# Designing a Minibinder Against Cellulose Synthase: Worked Problems

The target is cellulose synthase, the enzyme machinery that builds cellulose chains; the sequence used here may be only one domain of it. The binder is a 63-residue minibinder. Every structure and outcome below is computed, not measured: these are a structural model's likely but unverified predictions.

Target sequence: MKQEDLQTSTTLDYYRQRQTQPGWQDLVGLLIAGISDNAGDEDKRQFLNLVGEQLACRFPQPAAATVGELEDGLNRLWSGFHWGYVRLTPEATALSLRHCATPAGQSEPVWVSGLAAVLEGAYARWLLDQGGQRHVALRWQQDSAGGEMTFRYENSR

Starting binder sequence: MSKKEEFKKELKELAKKFYFSKNKDKISVKDFFFLISFSNGDFEPSEETEELLARLKKEAKRR

Modelled complex:
Amino acid sequence: MKQEDLQTSTTLDYYRQRQTQPGWQDLVGLLIAGISDNAGDEDKRQFLNLVGEQLACRFPQPAAATVGELEDGLNRLWSGFHWGYVRLTPEATALSLRHCATPAGQSEPVWVSGLAAVLEGAYARWLLDQGGQRHVALRWQQDSAGGEMTFRYENSR
Amino acid sequence: MSKKEEFKKELKELAKKFYFSKNKDKISVKDFFFLISFSNGDFEPSEETEELLARLKKEAKRR
């Protein structure tokens, strides 16, 4: 399984891994696993949400006039990080955020849930900065299909 | 259905018609977040909500 998974990885994925800082993704994965082993799921989520909020504070988005401008600004950041890209889909009373092609593309549940919690915090802070409301929840949709991380920003009170 | 629920339903239907089919480069962040803040909240219609409704109706006619 692990040998075949490595060999079935695309040639592009192989080169992308070689172009990143060696070991940093593995170290982050070990840190997330350590947190998961030592904290309940909600405490882990809340802590990683705070990490994500700090990420957004450190890399603020310029004020956007349109949803498309906001998406472009976020994707300039993600391109520089090599953390994939996001697509924003406005709905009648909600925003769907689909984050694609994250580094390492692993399907390990601990990694996915940890990264999703960081992105929850980051996106929540960016949306707040752009005029969103603190009480409107941004939540990872854990049943998302297709290997992407989908987040929903919806006032559900 | 109360008048508040009827107003909220009308606003959601107009927003759905306008925003769902539109290029996101033409969707105002300000208007969009304003709409989301009212979607499931307890609120009374106000000048701001009536103004938003009028603007959405105008944009829907321009299509």

The site on the target combines a loop and helix start (Ala64 to Glu71), a strand and loop (Leu88 to Leu95), and a far edge made of Leu127 to Val136 and Tyr153 to Arg157. Much of it is greasy, with Glu71 and Glu91 adding negative charge. In the starting model, the binder's helix 2 lies across the middle, Lys24 forms a salt bridge with the target's Glu71, and Ile27 pairs backbone to backbone with the target's Val67.

In each problem, mutations are made to the parent sequence, the best design so far. It begins as the starting binder.

## 1. Lys16, Ser28 and Phe33

The candidate is K16E + S28A + F33W. In the binder, Lys16 (helix 1) packs on the target's Ala92, and Ser28 (loop) lightly touches Ala65. Phe33 (helix 2) packs on Leu127, Gln130, Gly131, Gly132 and Tyr153. Can K16E + S28A + F33W be regarded as beneficial for engagement of the target?

Prediction: No, it is detrimental. The parent sequence stays unchanged. The model places none of the new side chains reliably. Trp is bulkier than Phe, so crowding at position 33 is a possible cause, but the three mutations cannot be separated.

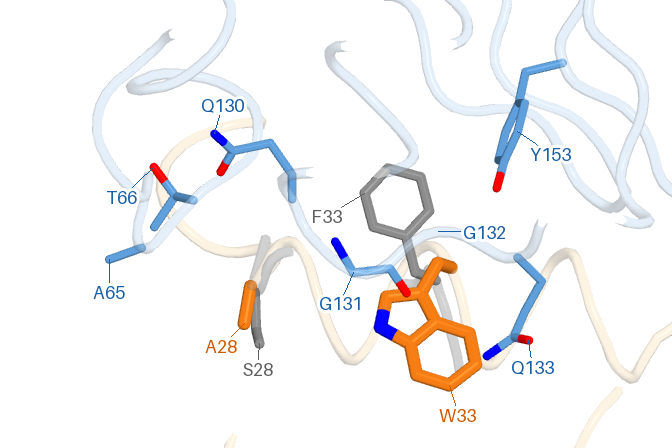
Close-up of F33W and S28A, with the old side chain gray, the new one orange, and the target's residues, including Gln130, Gly131, Gly132 and Tyr153, blue. In every panel, a dashed line is a polar contact in that particular model; a bond that most other predictions lack is treated as absent in the text.

## 2. Lys16, Val29 and Asn40

The candidate is K16W + V29W + N40Q. Lys16 packs on the target's Ala92. Val29 (helix 2) packs on Ala64, Ala65, Thr66, Val67 and Gln130, and its backbone bonds to that of Ala65. Asn40 (loop) packs on Asn155, and its side chain hydrogen-bonds to that residue's backbone. Would you keep the K16W + V29W + N40Q variant or drop it?

Prediction: Drop it; binding suffers badly. The parent sequence is still the starting binder. No trustworthy placement emerges for the new residues. Trp is far larger than Val, so it may not fit where Val29 sat, though the other two mutations may share the blame.

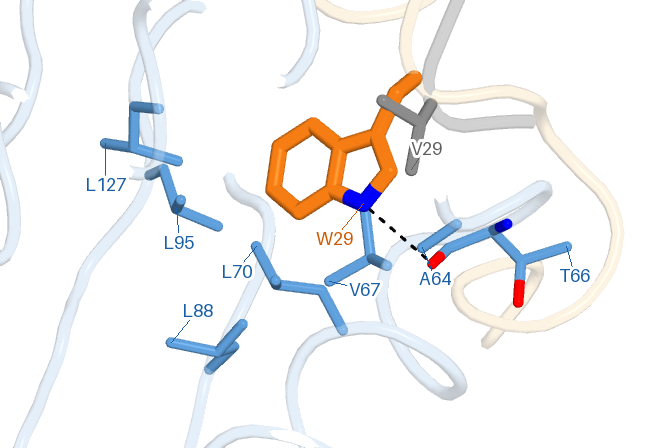
Close-up of V29W with the target's Ala64, Thr66, Val67, Leu70, Leu88, Leu95 and Leu127.

## 3. Ile27, Val29 and Ile36

The candidate is I27T + V29H + I36A. Ile27 (loop) packs on the target's Val67 and Pro90 and pairs with Val67 through its backbone. Val29 covers the Ala64 to Val67 stretch and Gln130. Ile36 (helix 2) packs on Thr93, Ala94 and Tyr153. Is the I27T + V29H + I36A variant a poorer binder of the target than the parent sequence?

Prediction: Yes, a much poorer binder. The parent sequence is retained. The model cannot settle the new contacts. All three mutations replace a greasy side chain with a more polar or smaller one, which probably weakens packing; their separate shares are unknown.

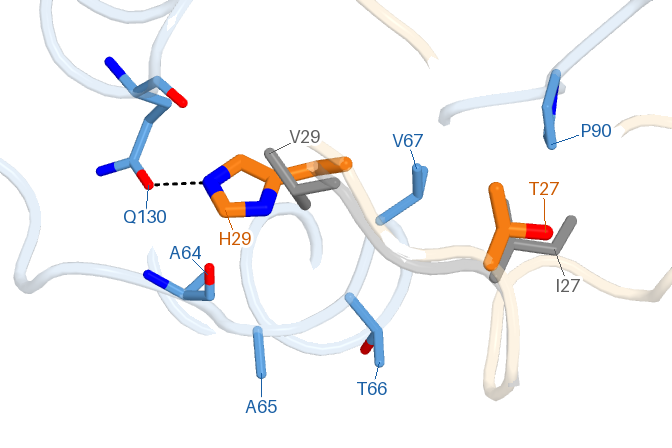
Close-up of V29H and I27T with the target's Ala64, Ala65, Thr66, Val67, Pro90 and Gln130.

## 4. Tyr19 and Val29

The candidate is Y19E + V29F. Tyr19 (helix 1) has no steady contact with the target, while Val29 packs on Ala64, Ala65, Thr66, Val67 and Gln130. Can Y19E + V29F be regarded as beneficial for engagement of the target?

Prediction: No, it is detrimental. Neither mutation is carried forward. The new side chains have no dependable position in the model. Phe keeps the greasy character of Val but adds a bulky ring, so size is the likelier problem at position 29; a contribution from Y19E cannot be excluded.

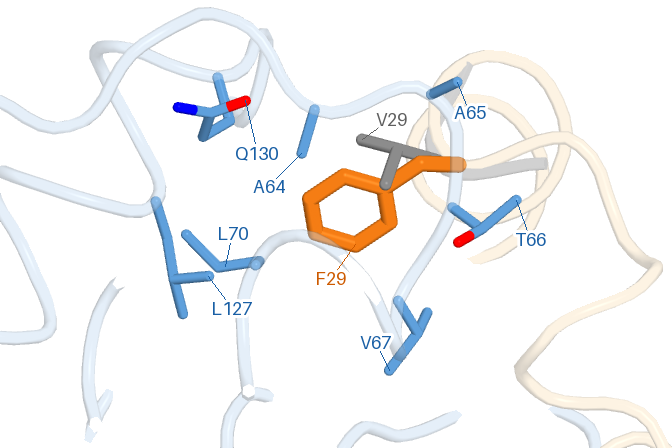
Close-up of V29F with the target's Ala64, Ala65, Thr66, Val67, Leu70, Leu127 and Gln130.

## 5. Ile36, Ser37 and Asp42

The candidate is I36L + S37H + D42L. Ile36 packs on the target's Thr93, Ala94 and Tyr153. Ser37 (helix 2) hydrogen-bonds to Asn155 through its backbone, and Asp42 (loop) has no steady contact. Would you keep the I36L + S37H + D42L variant or drop it?

Prediction: Either way; binding doesn't noticeably shift, and the parent sequence stands. Leu36 packs on the same three residues. His37 packs on Gly132 and Gln133 and hydrogen-bonds to Tyr153, while Leu42 grazes Val136 and Asn155. Elsewhere, Ala15 now packs on Ala92 and Ser39 bonds to its backbone, but Lys16 loses its packing there. Leu and Ile are similar in size and greasiness, which probably explains why position 36 looks unaltered.

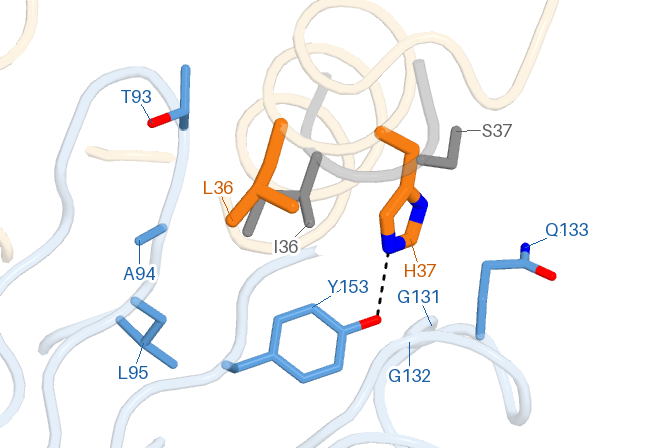
Close-up of I36L and S37H with the target's Thr93, Ala94, Leu95, Gly131, Gly132, Gln133 and Tyr153.

## 6. Ala15, Ser39 and Gly41

The candidate is A15L + S39N + G41D. Ala15 (helix 1) lightly touches the target's Ala92, Ser39 (loop) packs on Thr93, and Gly41 (loop) grazes Asn155 and Arg157. Is the A15L + S39N + G41D variant a poorer binder of the target than the parent sequence?

Prediction: Yes, a poorer binder. The parent sequence does not change. The replacements have no well-defined contacts. Each is larger than the residue it replaces, so crowding is a reasonable suspicion, but no single mutation can be blamed.

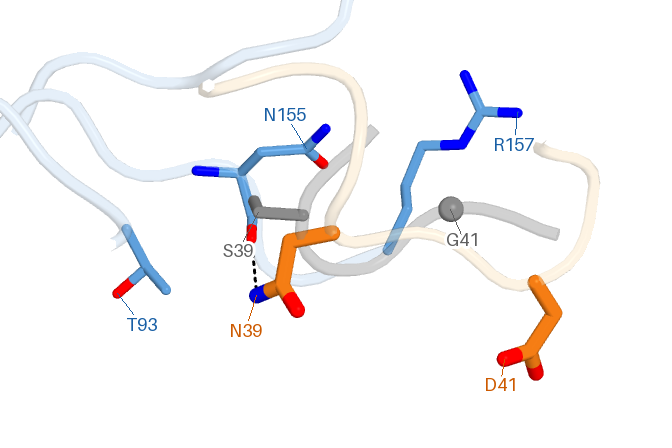
Close-up of S39N and G41D with the target's Thr93, Asn155 and Arg157.

## 7. Lys12 and Ile27

The candidate is K12R + I27Q. Lys12 (helix 1) packs on the target's Thr93. Ile27 packs on Val67 and Pro90, with a backbone pairing to Val67. Can K12R + I27Q be regarded as beneficial for engagement of the target?

Prediction: No, it is detrimental. Both positions keep their parent residues. The model is unsure where either new side chain goes. Gln is polar and probably suits the greasy Val67 and Pro90 less well than Ile, though K12R may also matter.

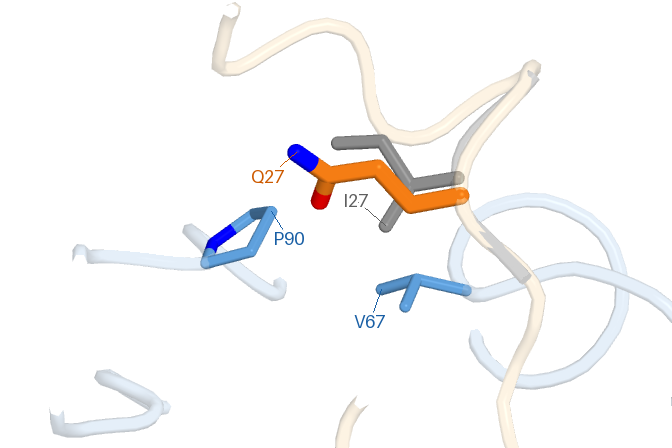
Close-up of I27Q with the target's Val67 and Pro90.

## 8. Leu35 and Ser37

The candidate is L35K + S37G. Leu35 (helix 2) brushes the target's Ala92, and the backbone of Ser37 hydrogen-bonds to Asn155. Would you keep the L35K + S37G variant or drop it?

Prediction: Drop it; binding suffers badly. The parent sequence remains the starting binder. The new contacts are unresolved. L35K puts a charge where a greasy side chain sat beside Ala92, a plausible cost, but S37G was made at the same time.

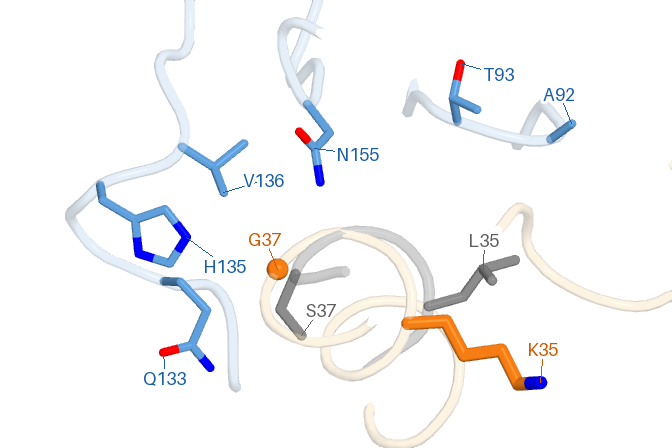
Close-up of S37G and L35K with the target's Ala92, Thr93, Gln133, His135, Val136 and Asn155.

## 9. Phe32 and Ile36

The candidate is F32Y + I36L. Phe32 (helix 2) packs on the target's Pro90 and Leu95, and Ile36 packs on Thr93, Ala94 and Tyr153. Is the F32Y + I36L variant a poorer binder of the target than the parent sequence?

Prediction: No, a roughly equivalent binder, so the parent sequence is kept. Tyr32 retains the packing, adds Glu91, and hydrogen-bonds to the backbone of Glu91 and Ala94. Leu36 repeats the contacts of Ile36. The contacts alone do not explain why the extra hydrogen bonds bring no predicted gain.

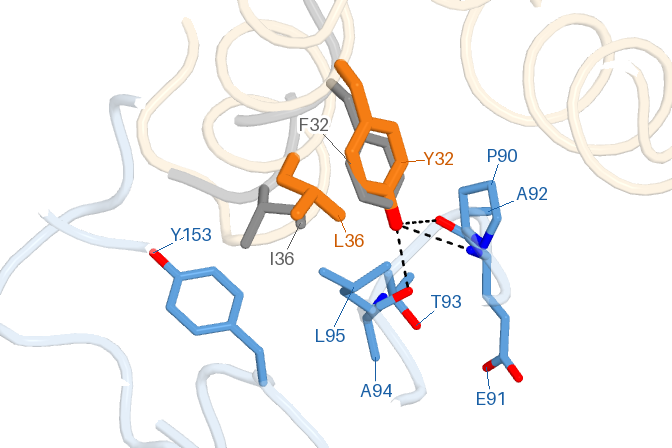
Close-up of I36L and F32Y with the target's Pro90, Glu91, Ala92, Thr93, Ala94, Leu95 and Tyr153.

## 10. Asp25, Val29 and Leu35

The candidate is D25E + V29I + L35G. Asp25 (loop) sits close to the target's Asp72, a like charge. Val29 packs on Ala64 to Val67 and Gln130, and Leu35 brushes Ala92. Can D25E + V29I + L35G be regarded as beneficial for engagement of the target?

Prediction: No, it is detrimental. None of the three is adopted. Their modelled positions are too uncertain to read. D25E keeps the negative charge facing Asp72, so it offers no obvious relief, but which mutation does the harm is unclear.

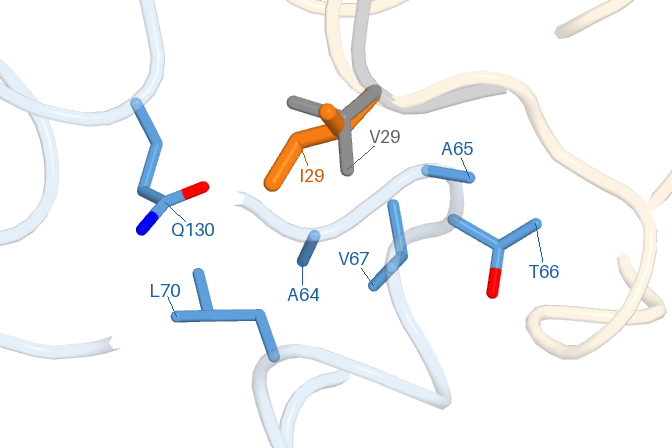
Close-up of V29I with the target's Ala64, Ala65, Thr66, Val67, Leu70 and Gln130.

## 11. Val29 and Leu35

The candidate is V29L + L35V. Val29 packs on the target's Ala64, Ala65, Thr66, Val67 and Gln130 and bonds to Ala65 through its backbone. Leu35 brushes Ala92. Would you keep the V29L + L35V variant or drop it?

Prediction: Keep it; binding improves. Both mutations join the parent sequence. Leu29 keeps the backbone bond and now packs on Leu70 as well as Ala64, Thr66, Val67 and Gln130. Val35 lightly touches Ala92 and Thr93, and Phe32 gains packing on Val67. The longer greasy side chain at position 29 is a likely contributor, though L35V may help too.

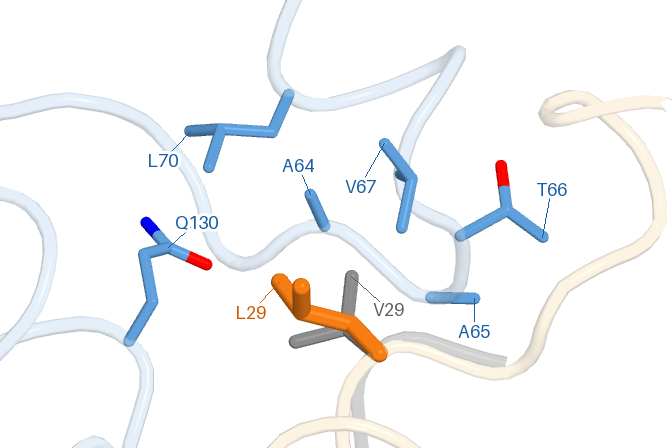
Close-up of V29L with the target's Ala64, Ala65, Thr66, Val67, Leu70 and Gln130.

## 12. Lys16, Leu29 and Ile36

The candidate is K16R + L29F + I36L. Lys16 now only grazes the target's Ala92. Leu29 packs on Ala64, Thr66, Val67, Leu70 and Gln130, and Ile36 on Thr93, Ala94 and Tyr153. Is the K16R + L29F + I36L variant a poorer binder of the target than the parent sequence?

Prediction: Yes, a much poorer binder. The parent sequence keeps Leu29 and Val35 and takes nothing new. The model offers no clear placement for the replacements. As with V29F, the bulky ring at position 29 is a natural suspect, but not an isolated one.

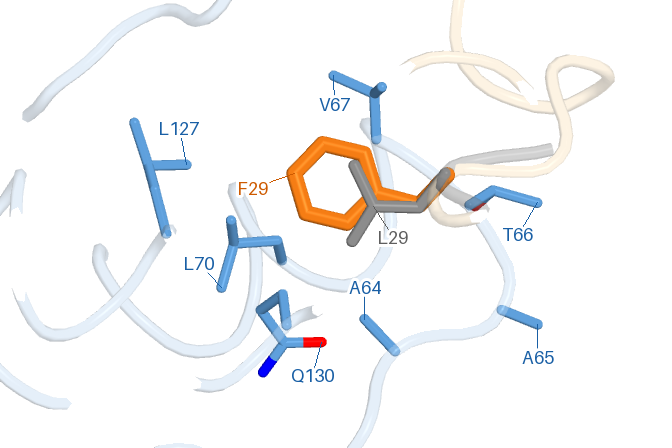
Close-up of L29F with the target's Ala64, Ala65, Thr66, Val67, Leu70, Leu127 and Gln130.

## 13. Ile27 and Asn40

The candidate is I27F + N40D. Ile27 packs on the target's Val67 and Pro90 and pairs with the Val67 backbone. Asn40 packs on Asn155, and its side chain bonds to that residue's backbone. Can I27F + N40D be regarded as beneficial for engagement of the target?

Prediction: No, it is strongly detrimental. The parent sequence is unaltered. Phe27 only grazes Ala65, Thr66 and Val67, losing the backbone pairing, and Asp40 merely brushes Asn155. Tyr19 gains packing on Pro90, evidently too little to compensate. The larger Phe probably fits less well than Ile, while N40D loses a hydrogen bond; the two costs cannot be divided.

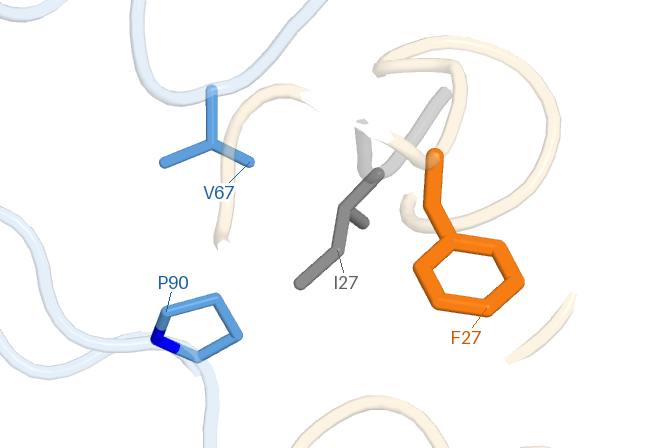
Close-up of I27F with the target's Val67 and Pro90.

## 14. Lys12, Ser28 and Ile36

The candidate is K12Y + S28A + I36D. Lys12 lightly touches the target's Thr93, Ser28 lightly touches Ala65, and Ile36 packs on Thr93, Ala94 and Tyr153. Would you keep the K12Y + S28A + I36D variant or drop it?

Prediction: Drop it; binding suffers badly. The parent sequence carries on as before. No new contact can be assigned with confidence. I36D swaps a greasy side chain for a charged one at a packed position, a likely source of trouble, although K12Y and S28A may add to it.

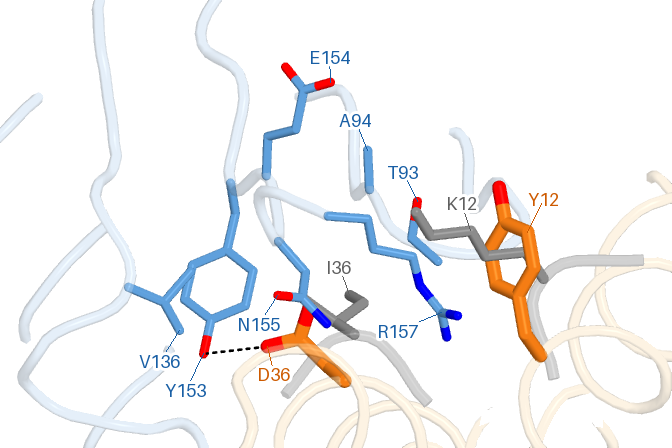
Close-up of I36D and K12Y with the target's Thr93, Ala94, Val136, Tyr153, Glu154, Asn155 and Arg157.

## 15. Asp25 and Phe33

The candidate is D25N + F33L. Asp25 sits near the target's like-charged Asp72. Phe33 packs on Leu127, Gln130, Gly131, Gly132 and Tyr153. Is the D25N + F33L variant a poorer binder of the target than the parent sequence?

Prediction: No, it is a better binder. Both mutations join V29L and L35V in the parent sequence. Asn25 lightly touches Thr66, Gly68 and Glu69. Leu33 gives up Leu127 but keeps its other packing. Lys24 gains a backbone pairing with Val67, and Phe38 packs on Gln133. Removing the like-charge clash probably helps, but the share owed to F33L is unknown.

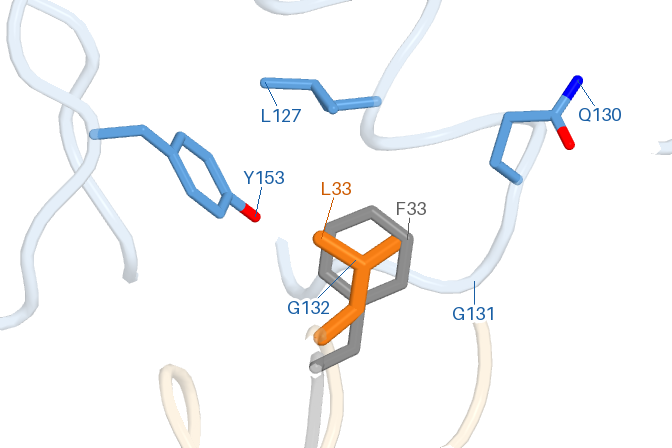
Close-up of F33L with the target's Leu127, Gln130, Gly131, Gly132 and Tyr153.

## 16. Ala15, Ser37 and Asp42

The candidate is A15G + S37A + D42P. Ala15 packs on the target's Ala92. Ser37 packs on Gln133, and its backbone hydrogen-bonds to His135 and Asn155. Asp42 grazes Arg157. Can A15G + S37A + D42P be regarded as beneficial for engagement of the target?

Prediction: Yes, it is beneficial. All three mutations enter the parent sequence. Gly15 touches Ala92 only lightly, Pro42 has no steady contact, and Ala37 keeps every contact of Ser37, as expected when the backbone does the bonding. The contacts therefore do not explain the gain.

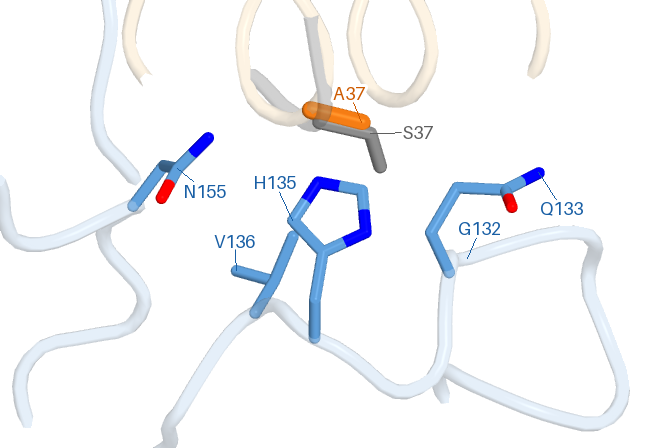
Close-up of S37A with the target's Gly132, Gln133, His135, Val136 and Asn155.

## 17. Lys16 and Glu48

The candidate is K16R + E48A. Lys16 packs on the target's Ala92, and Glu48 (helix 3) has no steady contact with the target. Would you keep the K16R + E48A variant or drop it?

Prediction: Drop it; binding suffers. The parent sequence is not changed. Arg16 only grazes Ala92, and Ala48 touches nothing, as before. The weaker packing at position 16 may explain the loss, since the charge is the same, but an indirect effect of E48A remains possible.

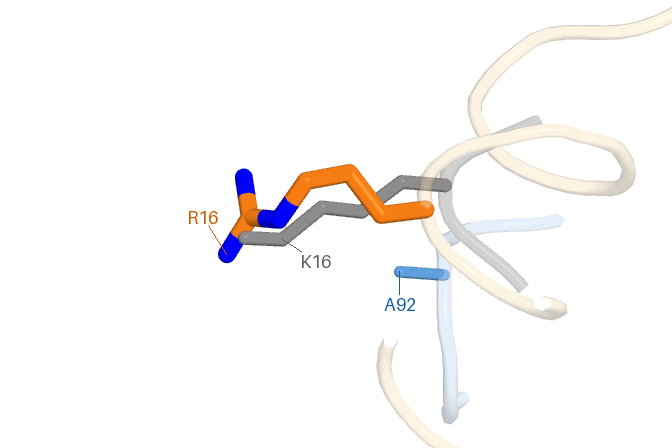
Close-up of K16R with the target's Ala92.

## The best design

The best design overall is the parent sequence as it stood after A15G + S37A + D42P. It carries those three with V29L, L35V, D25N and F33L, and is predicted to bind far better than the starting binder.

Final binder sequence: MSKKEEFKKELKELGKKFYFSKNKNKISLKDFLFVIAFSNGPFEPSEETEELLARLKKEAKRR

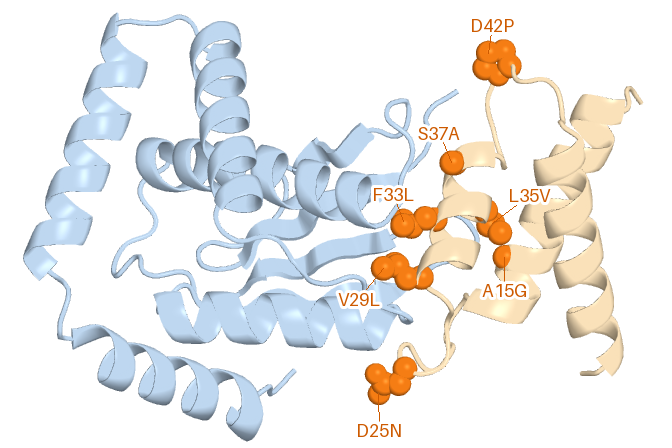
The whole final complex, with the target pale blue, the binder pale orange, and the side chains that differ from the start shown as orange spheres.

## What this target wants from a binder

The predictions favor a greasy core on helix 2. Position 29, facing Ala64 to Leu70 and Gln130, favors Leu; variants with Trp, His, Phe or Ile there all fare worse, though always alongside other mutations. Position 33 appears to accept Leu, beside Gln130 to Gly132 and Tyr153, while Trp appears only in a losing candidate. Position 36 favors Ile, with Leu looking equivalent in two neutral candidates; Ala and Asp appear only in losing ones. Position 32 favors an aromatic ring, Phe or Tyr, against Pro90 and Leu95.

In the loop before helix 2, Ile27 looks best kept: Thr, Gln and Phe all accompany losses. Lys24, never mutated, supplies the salt bridge to Glu71. Near Asp72, a neutral Asn25 is favored over a negative charge.

At the edges, the predictions favor Lys at positions 12 and 16, a small residue at 15, and Asn at 40, where the side chain bonds to the Asn155 backbone. Position 37 works mainly through its backbone, and Ala serves well there.

What to avoid, on this evidence, is oversized rings at position 29, polar or charged side chains in the greasy core, and negative charge facing Asp72. Most mutations were tested in combination, so these are leanings, not proofs.